A binder for this site on adenosylcobinamide kinase from Alicyclobacillaceae has to reconcile two kinds of chemistry. Aromatic, aliphatic and proline side chains offer nonpolar surface to bury, but they lie among charged residues and polar loops that need new partners once water is displaced. The variants of a 71-residue minibinder described here sample that balance. All structures and rankings come from computation, and none reflects a measured affinity.

The target sequence is: MDGSNIILVIGGSRSGKSRFAEEYCQKLQMRTGLPVTYVATCPRFDKEMEARIDAHIKRRPAEWGCIEEPIHVADRIRQLNESAGILLLDCLSLLLNNWLWEAESNGREPLPDLTVEQLTVELMEACLSYPHPVIIVTSEVGAGLVPESKPARLYRDQLGLINQVAARLASAVYAVIAGIPVNLKEIQARL

The binder starts as: SFLIYLLKEMFDRGFLEYFLKAIAKYFALNDVDDPSDDDFFKIEEQAVKDYAKDHPEQYEKIKAEYEKLNS

Backbone model:
């Protein structure tokens, strides 16, 4: 546990990645006695989304804390004290979407790749400085079968970029395929 | 195709905001955090629908331009 506190969980649609991340947090809680705090990144754009977000939060174990921070997650993590315990950040995919939306609201220019990288590094550094485990859920970038629209390509390309940054800085990276988690850093090729 | 042309032309005319909101809403309502190709298609269709509702004159202008190019 010394110096290695970030666990990245990556998977595709319906891979079981969120279930695995939750089980991982529950096992860490049992082993350490630490509480778990869920970091929710879904924004509350309308009442239908609010109701769905509330239902999702309610499905989590009642003893888990919950923080809602759709945009400034790194700053929020830096403000937490150790009583927050284990963090579950679900998910990085939506956090990217929120960063892009905030930028669009302020000027209509898509964020450059370098800026998205810098935001991700800032997040990961906040997580590295946090004194307890941080489990981060993210989406696998699929290969398109047909040409994509410009907005979809921007999103998919930048998601791949932030996943590479996050994976580089995480101590463990679990790929979840068909409900089966594999620790990629234990089996990765060395070039 | 007309959808690809629409999405390209609307991008610089405030469409990105509609696309990003459609993503967030799709994830929340469908309990999904990873868009597949099918999910992106549905998201794009919904974003276009919402854009056209708020900007009907711009939508019709783009549609007319596309039809002229393919006449």

Each variant is made from, and compared with, the best design so far, called the incumbent. Changes are always in the binder, and the residues it contacts are the target's.

The change K8->N, in the first helix, ranks far higher than the starting design. Lysine has no steady partner, whereas asparagine lies against target K150 and hydrogen-bonds to its backbone. A short, neutral amide probably suits this spot better than a positive charge beside a target lysine. Binder L16 also gains contact with L154, and the variant becomes the incumbent.

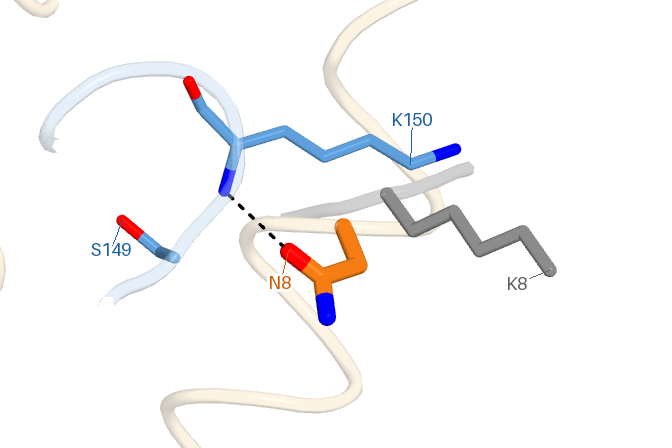
K8->N is shown beside target S149 and K150, with the old side chain in gray, the new one in orange and target residues in blue. Throughout, dashed lines are the polar contacts of just the one model drawn; the text counts only contacts that most of the models share.

Next door, L7->V is predicted to stabilize the complex and is kept. Leucine touches target S149 alone, while valine also meets P151, suggesting that the compact, branched side chain fits this loop more closely.

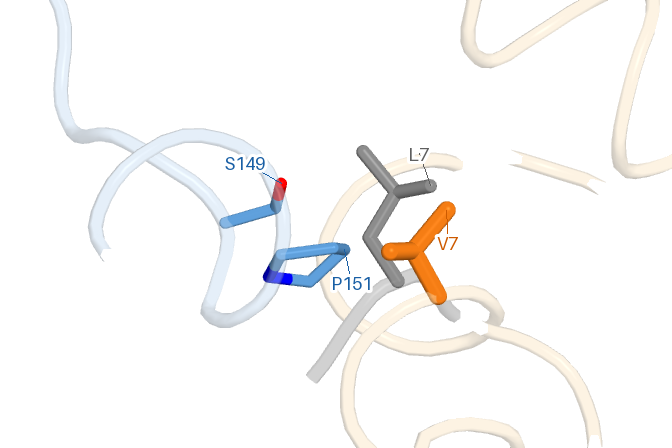
L7->V is shown with target S149 and P151.

In the second helix, L20->Q ranks far lower than the incumbent. Glutamine preserves leucine's contacts with target N97, L100 and W101 and even adds a hydrogen bond to the W101 backbone. That bond apparently cannot repay the cost of burying an amide in a largely hydrophobic patch, and leucine stays.

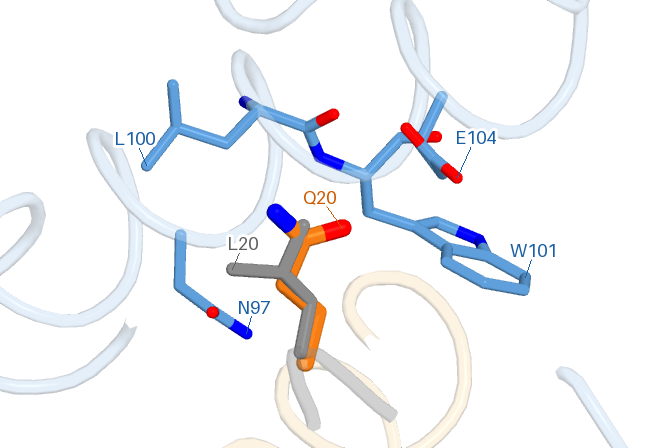
L20->Q is shown with target N97, L100, W101 and E104.

With A24->D and F27->W together in the same helix, predicted binding is much weaker. Aspartate hydrogen-bonds to target N97 but brings a charge against P43 and F45, where alanine sat. Tryptophan contacts C91 and S93, whereas phenylalanine only grazed the target, and binder D33 loses its salt bridge to K17. Either buried charge or added bulk could be responsible, and neither change is kept.

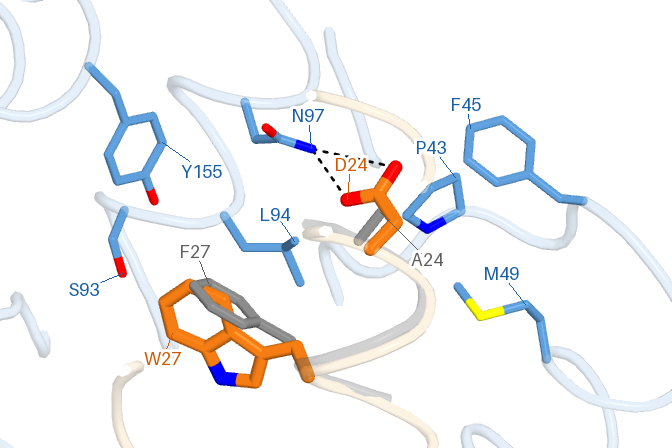
A24->D and F27->W are shown among target P43, F45, S93, L94 and N97.

Pairing A28->Y in the second helix with E44->S in the third ranks worse. Tyrosine extends alanine's contact with target M49 to C42, R52, I53 and L94, but serine forfeits the glutamate's hydrogen bond to S149. Binder D33 also loses backbone hydrogen bonds to S93 and S139. These polar losses may outweigh the added packing, and the pair is discarded.

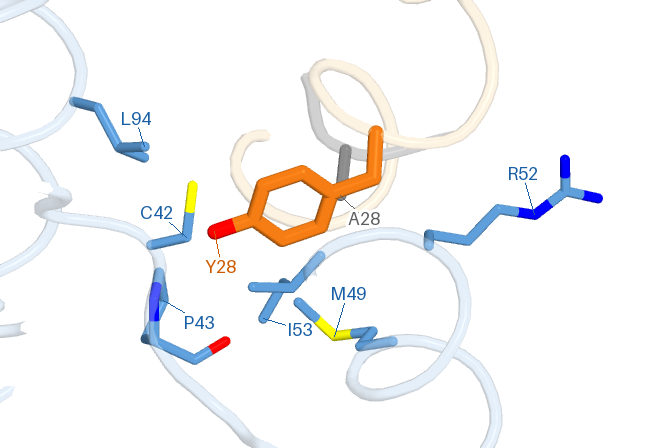
A28->Y is shown with target C42, M49, R52, I53 and L94.

Near the start of the first helix, I4->M leaves the ranking essentially unchanged. Both hydrophobic side chains rest on target P147, and the incumbent keeps isoleucine.

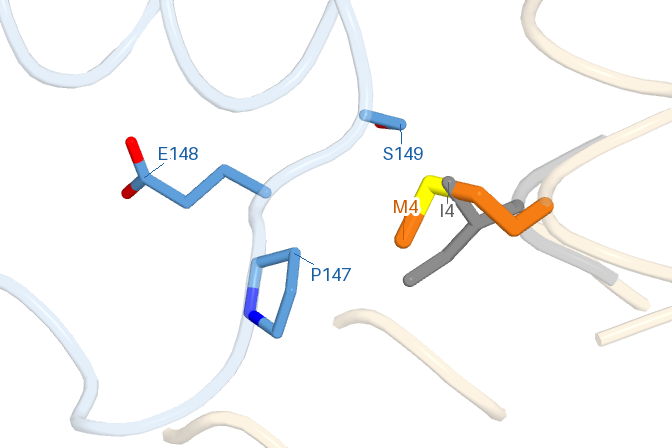
I4->M is shown beside target P147, E148 and S149.

The variant combining A28->V with D37->Q ranks higher and becomes the incumbent. Valine reaches beyond target M49 to C42, R52 and I53. In the third helix, glutamine gives up the aspartate's salt bridge to R156 and only brushes L145, V146 and P147. Better filling of the space around position 28 is a plausible explanation, although neither change is tested alone.

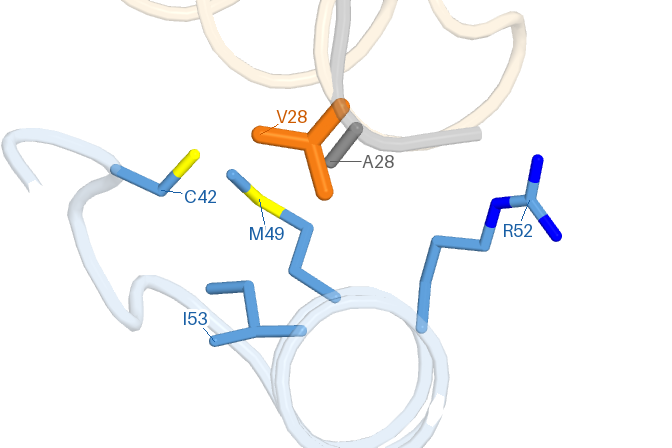
A28->V is shown with target C42, M49, R52 and I53.

Predicted binding is about the same after F41->K, which is not retained. Neither side chain at this third-helix position engages the target steadily, which probably explains why so different a residue is tolerated.

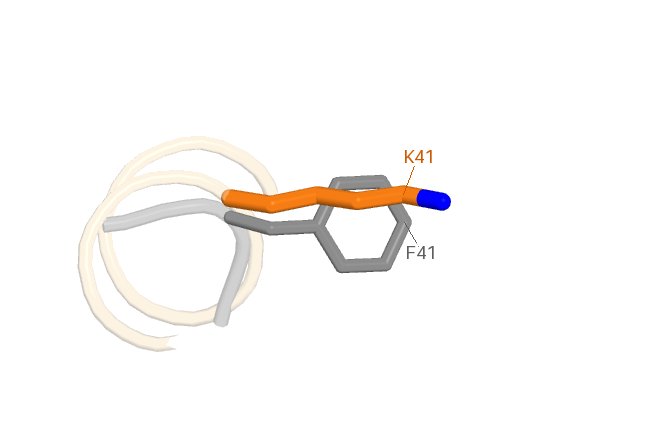
F41->K is shown with no target residue near enough to draw.

Together, E17->V in the second helix and D34->H in the following loop rank level with the incumbent. Position 17 shifts from target S105 to E104, while histidine trades the aspartate's contacts with G12 and S13 for S139 and V141. The exchanges may each be neutral or may cancel, and both are set aside.

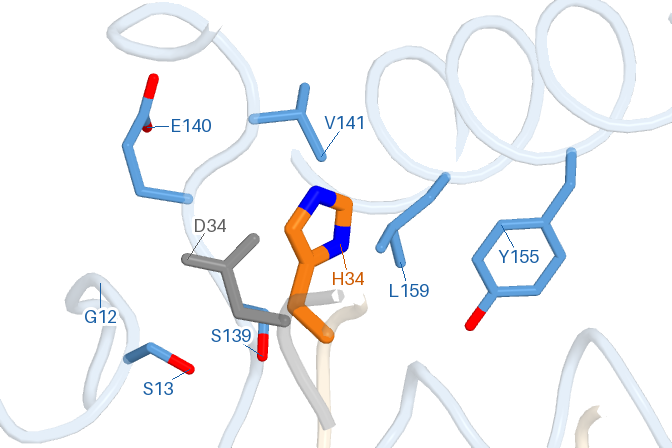
D34->H is shown with target G12, S13, S139 and V141.

Adding a carbon through V28->I makes little difference to the ranking. Isoleucine keeps target C42, R52 and I53, exchanges M49 for P43 and makes a backbone hydrogen bond to R52. The site seems to accept either branched side chain, and valine remains.

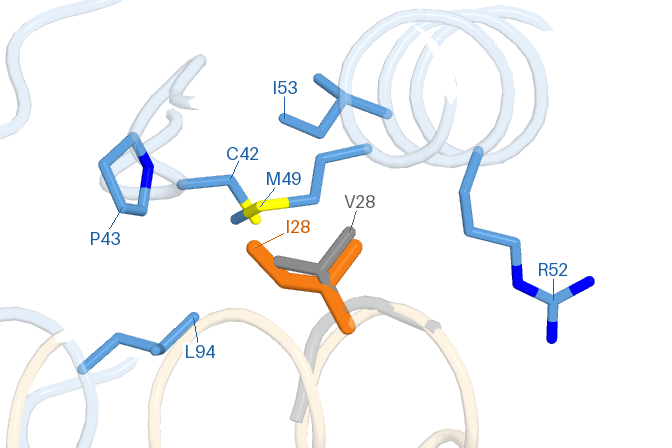
V28->I is shown among target C42, P43, M49, R52 and I53.

In the first helix, F11->E is predicted to destabilize the complex and is dropped. Glutamate still touches target K150 and P151, but binder F15 loses P151 and binder L16 loses L154. The phenyl ring may therefore support a hydrophobic cluster that a carboxylate cannot maintain.

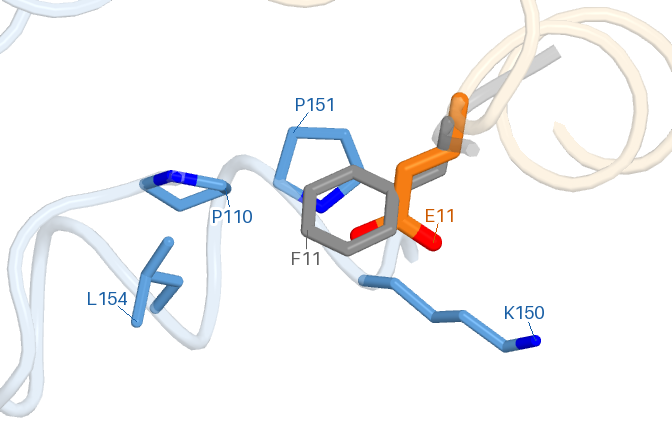
F11->E is shown with target P110, K150, P151 and L154.

The single change E17->Q ranks alongside the incumbent without replacing it. Contact with target S105 gives way to a glancing approach to W101 and E104, so the charge here appears to contribute little.

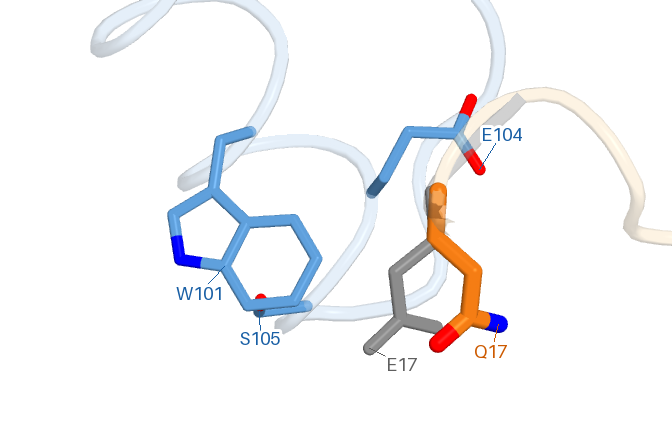
E17->Q is shown near target W101, E104 and S105.

Combining K21->M and L29->N, both in the second helix, has no appreciable effect on predicted binding. Methionine adds target W101 to lysine's contact with F45, and asparagine leaves E48 and M49 to hydrogen-bond with R52. Binder K25 meanwhile loses its salt bridge to E48, perhaps offsetting the gains. The incumbent stands.

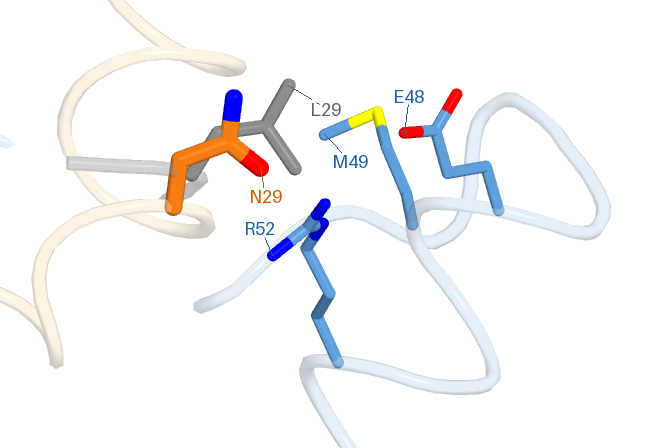
L29->N is shown with target E48, M49 and R52.

A variant carrying F11->W and K21->I ranks lower and is rejected. Tryptophan adds target P110 and L154 to the contacts of phenylalanine, and isoleucine adds W101. Yet binder F15 and L16 lose the same partners as with F11->E, and binder K25 loses its bridge to E48. The larger ring may displace its neighbours, though its effect cannot be separated from that of isoleucine.

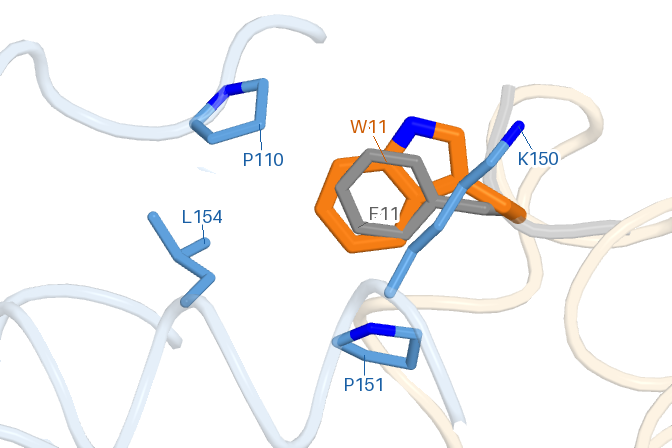
F11->W is shown beside target P110, K150, P151 and L154.

When I23->N and F27->M enter the second helix together, predicted binding is stronger, and both are carried forward. Isoleucine lay against target N97 and Y155, whereas asparagine hydrogen-bonds to N97. Methionine retains the ring's contact with L94 and exchanges Y155 for N97, while binder F40 takes up Y155. An amide partner beside a flexible nonpolar chain may suit N97, but the credit belongs to the pair.

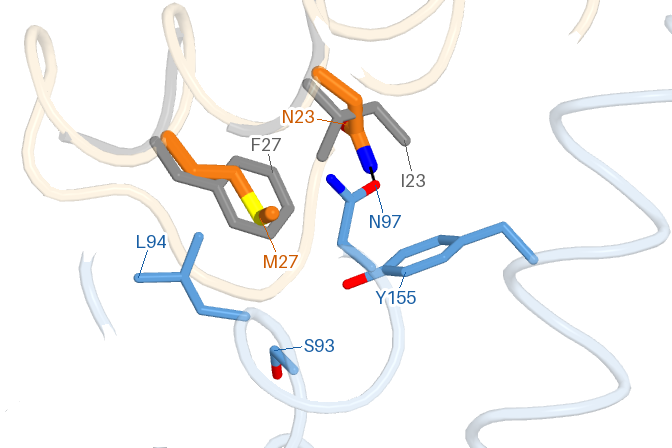
I23->N and F27->M are shown with target S93, L94, N97 and Y155.

Against this new incumbent, N23->R ranks worse. Arginine touches target N97 but hydrogen-bonds to Y155 instead, while binder M27 loses N97 and binder V28 loses L94. The long, charged side chain seems to disturb the local fit, so asparagine stays.

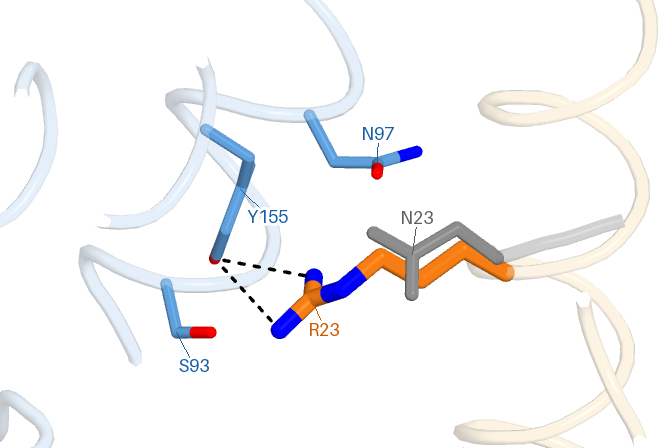
N23->R is shown with target S93, N97 and Y155.

Introducing L20->S along with the loop change V32->Y is predicted to destabilize the complex. Serine keeps the backbone hydrogen bond to target N97 and the contact with W101, but loses leucine's packing against N97 and L100. Tyrosine reaches C42, H56 and L94, whereas valine only skimmed S13. Poorer hydrophobic cover at position 20 would agree with L20->Q, although tyrosine may also contribute. Neither change is kept.

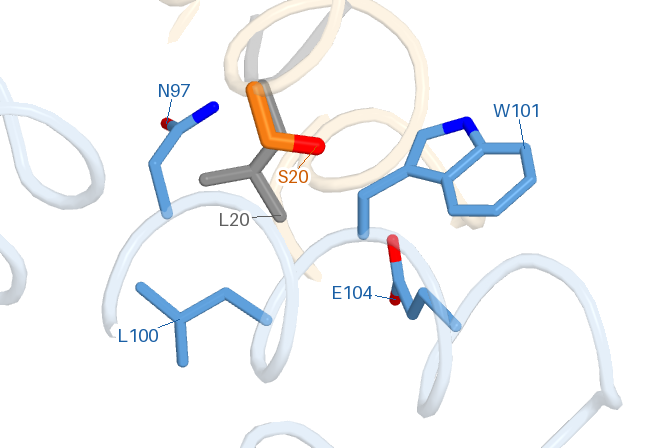
L20->S is shown with target N97, L100, W101 and E104.

The best design overall carries L7->V, K8->N, I23->N, F27->M, A28->V and D37->Q. It ranks far higher than the start, and its interface is predicted with confidence.

Its sequence is: SFLIYLVNEMFDRGFLEYFLKANAKYMVLNDVDDPSQDDFFKIEEQAVKDYAKDHPEQYEKIKAEYEKLNS

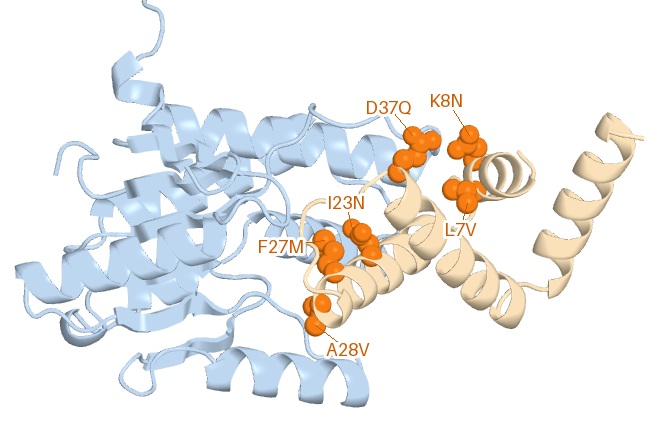
The whole final complex is shown with the target in pale blue, the binder in pale orange and side chains that differ from the start as orange spheres.

Along the target loop from S149 to P151, the predictions favor a binder with compact valine at position 7, asparagine at 8 to bond with the K150 backbone, and phenylalanine at 11. In the second helix they favor leucine at 20 against target L100 and W101, and valine or isoleucine at 28 near C42, R52 and I53. Asparagine at 23 and methionine at 27 are favored as a pair around target N97. Polar contacts surround this core in the model, linking binder K25 to D46 and E48, binder D33 to K17 and S139, and binder E44 to S149.

Binder positions 4, 17 and 41 tolerate the substitutions tried. The predictions argue against a polar residue at 20, glutamate at 11 and arginine at 23. Less certainly, because these changes come in pairs, they also disfavor aspartate at 24, tryptophan at 11 or 27, tyrosine at 28 or 32, and serine at 44. Overall they favor side chains that match the local polarity and fit without costing their neighbours important contacts.